# Shaping a minibinder against Hfq

The site on Hfq, a bacterial RNA-binding protein, poses a mixed chemical problem. Backbone groups along a strand need hydrogen-bond partners, while nonpolar side chains lie among polar and charged ones. An 80-residue minibinder meets this surface with a loop and two helices.

Target sequence: MAKAPFNIQDQYLNQSRKERIKVAVRLMSGEKLEGYIKSFDNFSVLMEIQGDMLIYKHAITSITSVDGHFRLHQ

Starting binder sequence: SPAEVLDFREAFIDPDASLEEFLRKWEVMKRGTILAMIASRRGLSEEERRRLYRELERKYDRGLEEILEEYLRRKREAAQ

Modelled complex:
């Protein structure tokens, strides 16, 4: 039976994808990658940077919006 | 603004895990992530793939320092 919406991580990823918000993804390596969310599932995020890049969620430390105007619906 | 930041570290860092378990989890994440990132790149020669692997490996080895410190901090806090 369907229940409440996705968790906040999924809500953030889905809204940023739909609204085409540029995000900065910081990795466990210390690298920061800037681009757009194309799709995601329980384990991974597909980003458009200069080409497509698949990133496992467990390698991500944080995701932020680049321009600071993004607000999550709740 | 705080609502714009997702923090993924809580899902990875388990303060109840032993150091050995934590390091094993780190190695699995590191190897898997590097291989997936390289596989998503097109047009790389085998030499370019090896070079990229070593470069990413060095970055993750350096990144471990910060995450290990956070694990130890949270482990200390959980013991209180």
């Amino acid at each position: 039976m369907a229940k409440a919406p996705f968790n906040i991580q999924d809500q953030y990823l889905n809204q940023s994808r739909k609204e085409r918000i540029k995000v900065a993804v910081r990795l466990m390596s210390g690298e920061k990658l800037e681009g757009y969310i194309k799709s995601f599932d329980n384990f991974s995020v597909l980003m458009e940077i200069q080409g497509d890049m698949l990133i496992y969620k467990h390698a991500i430390t944080s995701i932020t919006s680049v321009d600071g105007h993004f607000r999550l619906h709740q | 603004s705080p609502a714009e930041v997702l923090d993924f570290r809580e899902a990875f860092i388990d303060p109840d895990a032993s150091l050995e378990e934590f390091l094993r989890k780190w190695e699995v994440m590191k190897r898997g992530t590097i291989l997936a990132m390289i596989a998503s790149r097109r047009g790389l020669s085998e030499e370019e793939r090896r070079r990229l692997y070593r470069e990413l490996e060095r970055k993750y080895d350096r990144g471990l320092e910060e995450i290990l410190e956070e694990y130890l901090r949270r482990k200390r806090e959980a013991a209180q």

All structures and binding outcomes here are computed, and none has been measured. Edits always change the binder, and each variant is compared with the parent, the best design so far.

## 1. E4L/F12W/G63F

Does E4L/F12W/G63F cost any binding?

Prediction: Yes, a great deal. In the parent, binder E4 hydrogen-bonds to target Y12, while binder F12 touches target M28 and binder G63 grazes it. The variant cannot be placed reliably. Crowding around target M28 is plausible, but no edit is isolated.

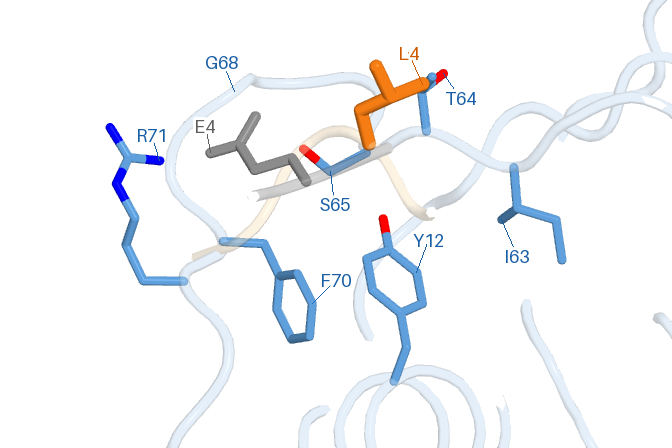
E4L laid onto the parent's pose near target Y12, I63 and T64, with the old side chain gray, the new one orange and target residues blue. In every panel, a dashed line is a polar contact in that particular model; the text goes by what most predictions agree on, which may be fewer bonds.

## 2. A36M/Y60F

What does A36M/Y60F do to affinity?

Prediction: It raises it, and this variant becomes the parent. In helix 1, binder A36 meets only target Y56, whereas methionine also reaches L54 and I55. In helix 2, binder F60 keeps tyrosine's contacts with target M28 and S29. Wider nonpolar contact may help, though either edit could be responsible.

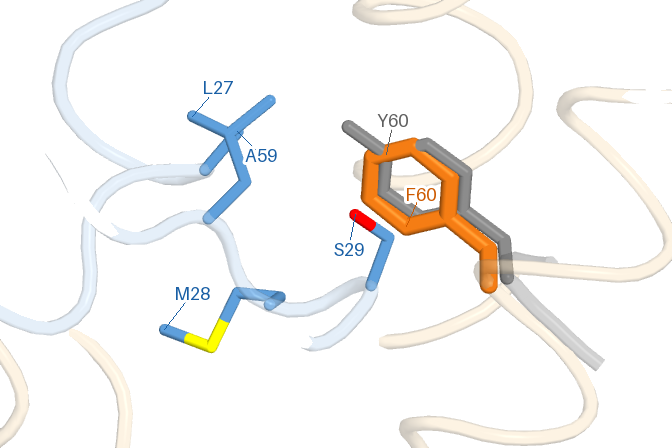
Y60F beside target L27, M28, S29 and A59.

## 3. S40A

Is S40A bad news for binding?

Prediction: Yes, binding weakens. Binder S40, in helix 1, touches target M53 and L54 and hydrogen-bonds to the L54 backbone. Alanine keeps only the M53 contact, so the hydroxyl probably matters in this parent.

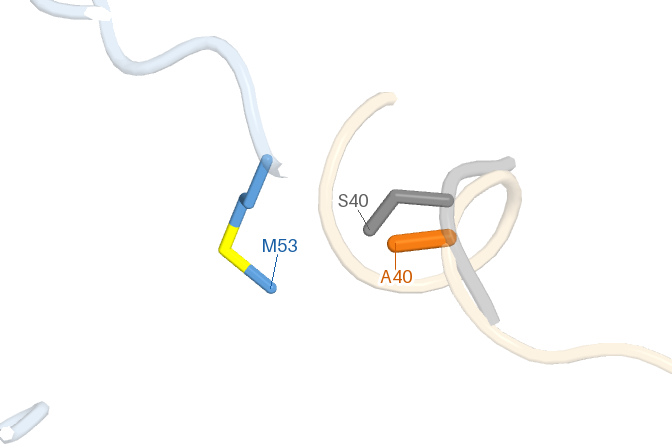
S40A beside target M53, with the old binder laid onto the new pose.

## 4. R9L/G32D/F60Y

Is R9L/G32D/F60Y worth making?

Prediction: Probably not, as binding falls sharply. In the parent, binder R9 rests against target T61, binder F60 meets target M28 and S29, and binder G32 has no lasting partner. No dependable complex emerges. Since the starting design accommodates Y60, suspicion leans toward the other edits.

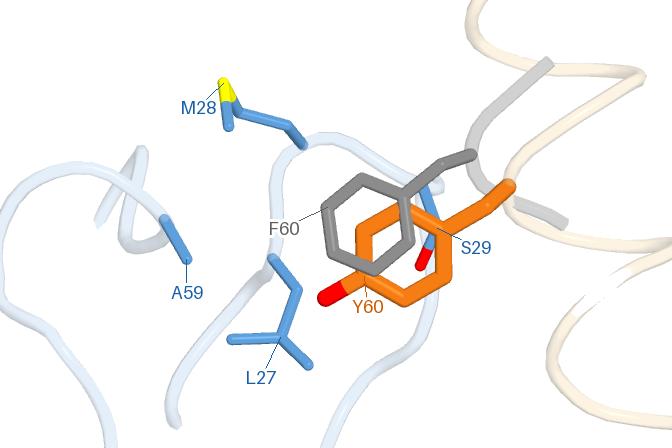
F60Y near target L27, M28, S29 and A59.

## 5. V5L/D7F

In which direction does V5L/D7F push binding?

Prediction: Downward. In the binder's loop, position 5 trades target T64 for I8, Y12 and a backbone bond with I63. Position 7, previously peripheral, engages target Q9, I60, T61 and I63. Binder L6 loses its packing, suggesting that the loop slips along the strand.

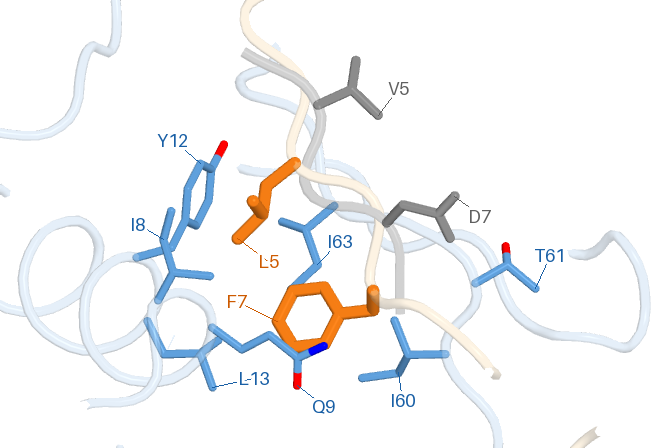
V5L and D7F among target I8, Q9, Y12, T61 and I63.

## 6. S1T/L6F/S40Y

Does S1T/L6F/S40Y sacrifice any binding?

Prediction: Yes, binding drops. Binder position 1, previously free, only brushes target G68. Binder F6 exchanges target Q9 for L72, and binder Y40 adds target D52 but loses serine's hydrogen bond to L54. Either exchange could account for the decline.

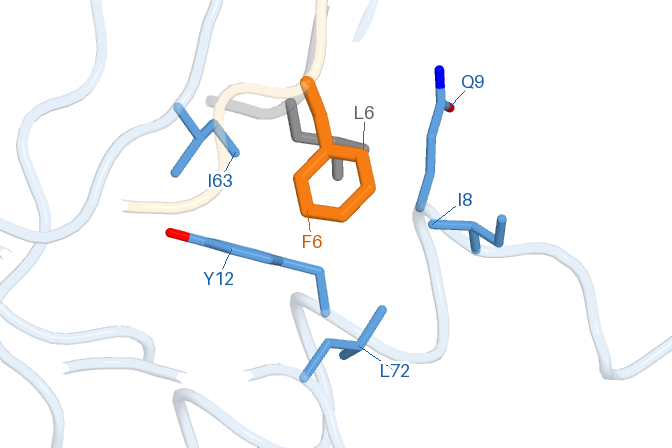
L6F among target I8, Q9, Y12, I63 and L72.

## 7. M29S

How does M29S affect affinity?

Prediction: It reduces it greatly. From helix 1, binder M29 lies against target M28, H58 and A59. With serine, no trustworthy pose is found. A short polar side chain presumably cannot fill the space that methionine occupies.

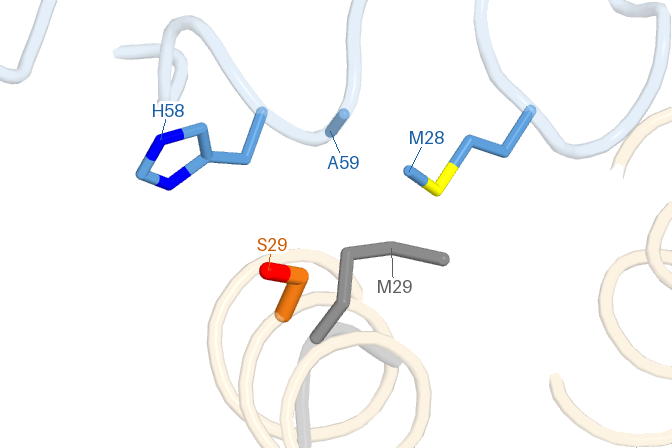
M29S beside target M28, H58 and A59.

## 8. E4L/D7N/F60S

Is E4L/D7N/F60S bad for binding?

Prediction: Yes, very bad. In the parent, binder E4 contacts target R71 and L72, binder D7 is marginal, and binder F60 covers target M28 and S29. The variant's placement is uncertain. Losing the aromatic ring is one possible cause, and E4L is another.

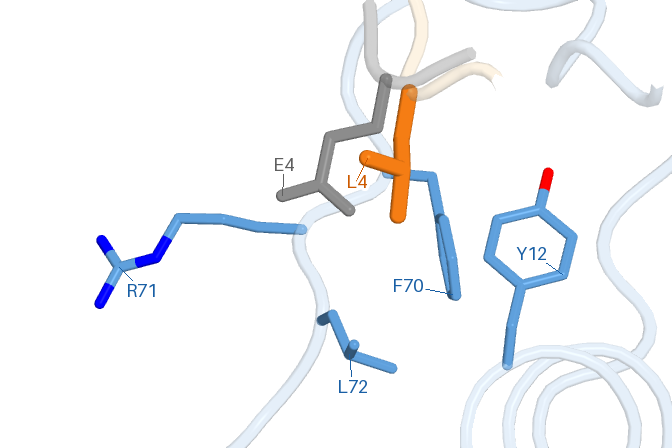
E4L near target Y12, F70, R71 and L72.

## 9. L6P/D14N

Would L6P/D14N be worthwhile?

Prediction: Not for binding, which hardly changes, so the parent stays. Binder P6 retains leucine's contacts with target I8, Q9 and Y12, but loses the backbone bond to I63, consistent with proline's missing amide hydrogen. New loop contacts with target Q9, L13 and H58 may compensate. Binder position 14 remains unengaged.

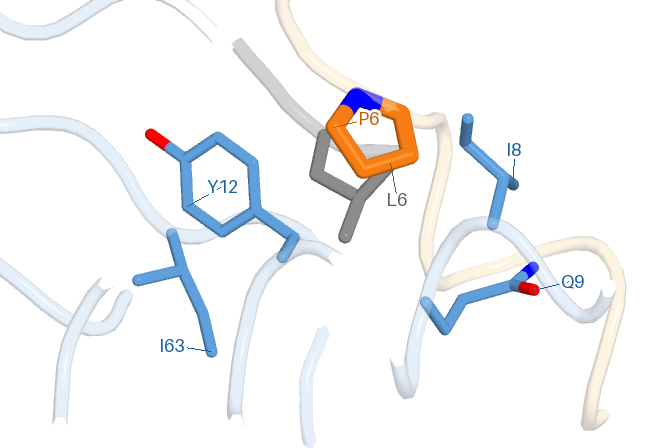
L6P among target I8, Q9, Y12 and I63.

## 10. S40Y/G63L

Which way does S40Y/G63L move binding?

Prediction: Steeply downward, leaving no credible pose. The variant replaces binder S40, which hydrogen-bonds to target L54, and binder G63, which skims target M28 and S29. Both variants that enlarge position 63 fare very poorly, suggesting limited room, though neither isolates that edit.

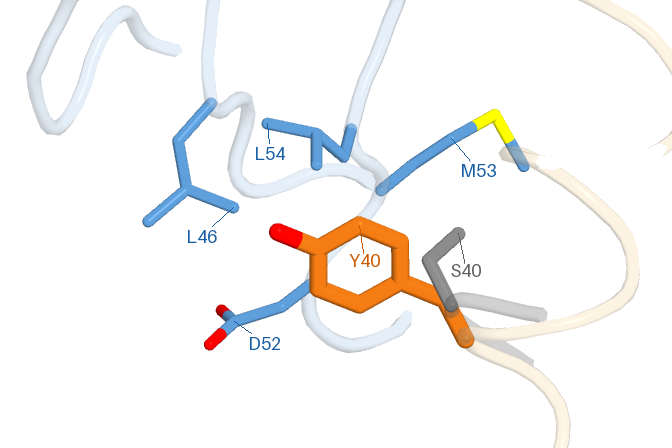
S40Y laid onto the parent's pose near target L46, D52, M53 and L54.

## 11. F8A/M36R/K59T

Is there a binding cost to F8A/M36R/K59T?

Prediction: No, binding roughly holds, and the parent is kept. The pose shifts, and binder position 8 switches its backbone bond from target T61 to I60. Binder R36 loses target I55 but hydrogen-bonds to Y56, while binder T59 gives up lysine's salt bridge to target E31. Gains and losses may cancel.

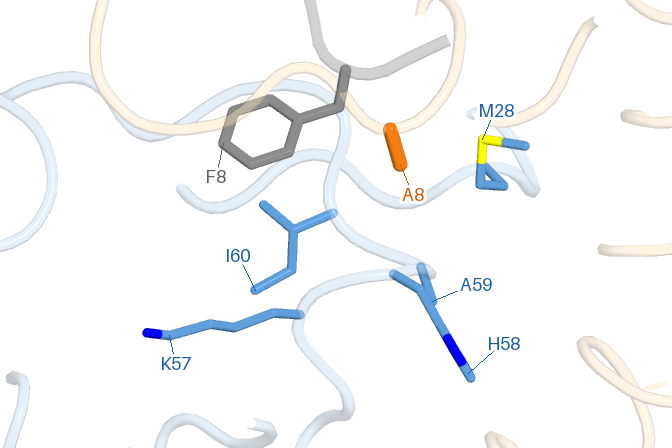
F8A near target M28, H58 and I60, with the old binder laid onto the new pose.

## 12. L6V

What does L6V do to affinity?

Prediction: It raises it greatly, making this the new parent. Binder V6 lets go of target I8 but keeps Q9, Y12 and the backbone bond to I63. Neighboring loop residues gain hydrogen bonds to target T64 and Q9. Valine favors extended backbones and may seat the loop better, though the contacts, some gained and some lost, do not explain so large an effect.

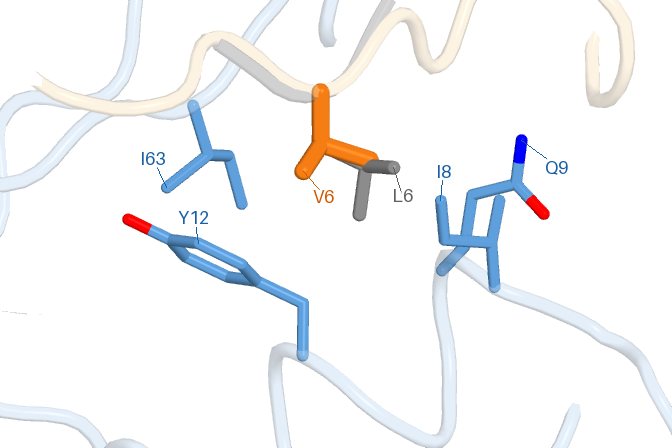
L6V among target I8, Q9, Y12 and I63.

## 13. W26M

Does W26M spell trouble for binding?

Prediction: Yes, serious trouble. Binder W26, in helix 1, leans on target M28, and with methionine the binder has no convincing placement. A flexible chain apparently cannot replace the broad ring, which may also support the binder's fold.

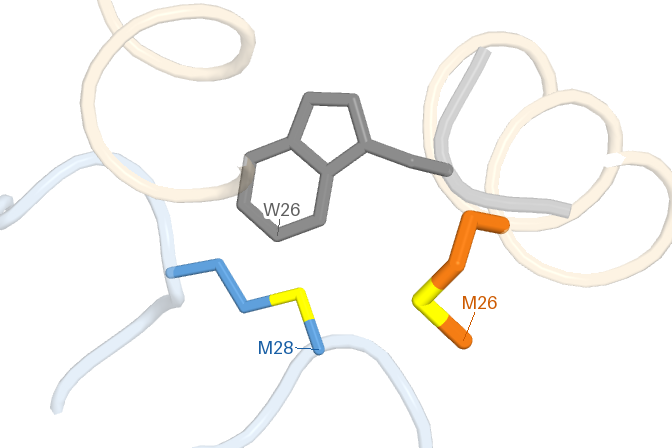
W26M beside target M28.

## 14. E4W/E10T

Is E4W/E10T worth adopting?

Prediction: Probably not, since binding falls. Binder W4 keeps the backbone hydrogen bond to target T64 and adds contacts with F70 and R71. Binder E10 hydrogen-bonds to target Q9, whereas threonine finds no stable partner. That loss may outweigh the additions.

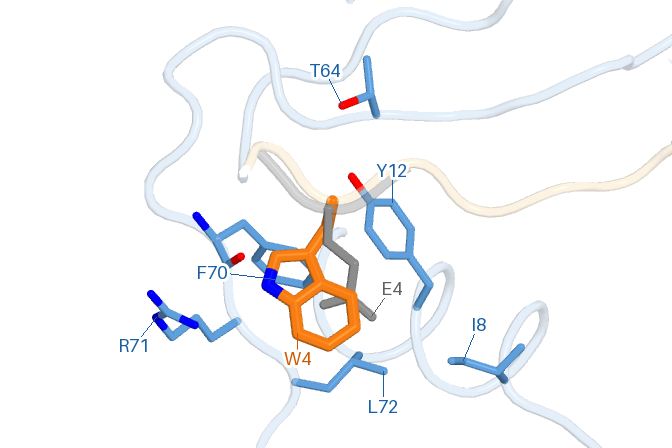
E4W near target Y12, T64, F70 and R71.

## 15. E4G/S40A/L56K

In which direction does E4G/S40A/L56K shift binding?

Prediction: Upward, and all three edits carry forward. In helix 2, binder L56 hardly reaches target E31, but lysine forms a salt bridge, a plausible source of the gain. Binder G4 loses the bond to target T64, and binder A40 settles against target M53. Serine 40 already lacks its hydrogen bond in this parent, so replacing it may cost less than in variant 3.

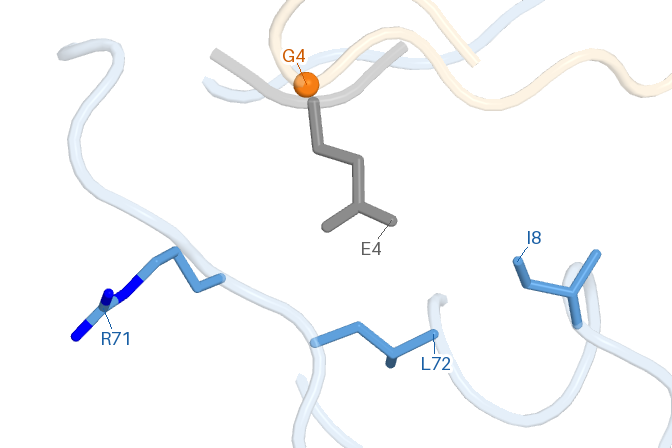
E4G near target I8, R71 and L72.

## 16. F12L/D14N/F60Y

Does F12L/D14N/F60Y cost any binding?

Prediction: Yes, the loss is large. Binder L12 still meets target M28 and H58, binder Y60 still meets target M28 and S29, and binder position 14 stays free. These unchanged contacts explain little. Elsewhere, binder M29 loses target A59 and binder I67 loses target M28, hinting at looser packing.

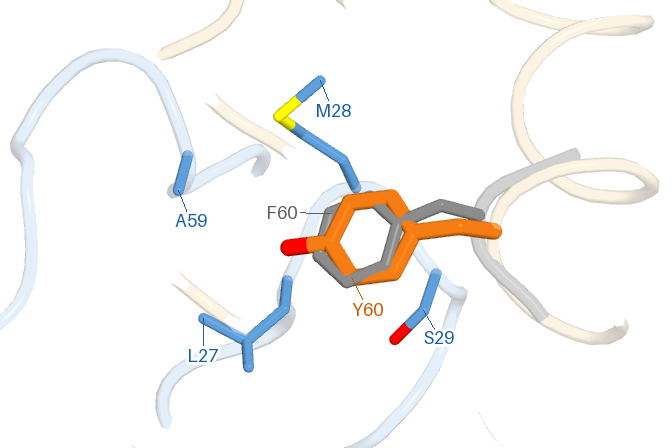
F60Y beside target L27, M28, S29 and A59.

## What Hfq wants from a binder

The best design is variant 15, which carries E4G/L6V/A36M/S40A/L56K/Y60F and is predicted to bind far better than the start.

Final binder sequence: SPAGVVDFREAFIDPDASLEEFLRKWEVMKRGTILMMIAARRGLSEEERRRLYREKERKFDRGLEEILEEYLRRKREAAQ

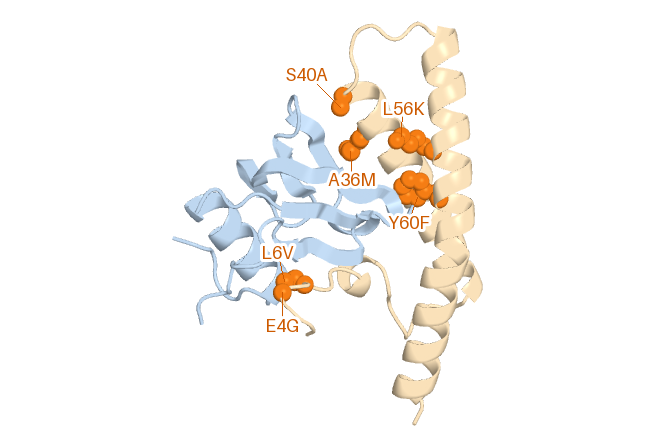
The final complex, with Hfq pale blue, the binder pale orange and side chains that differ from the start as orange spheres.

The predictions favor large nonpolar side chains around target M28, supplied by binder F12, W26, M29, F60 and I67. Single edits support W26 and M29 most directly.

They also favor a loop that pairs with the target strand, through backbone bonds from binder V6 and F8 to target I63 and T61. Compact, branched valine at position 6 gives the clearest predicted gain.

With less certainty, they favor binder M36 against target L54 and Y56, binder E10 beside target Q9, and complementary charges: binder K56 and K59 near target E31, and binder E66 near target R26.

They argue against shrinking binder W26 or M29, or removing serine 40 while it holds a hydrogen bond. Combined edits also caution against bulk at binder position 63 and larger loop side chains that displace existing contacts.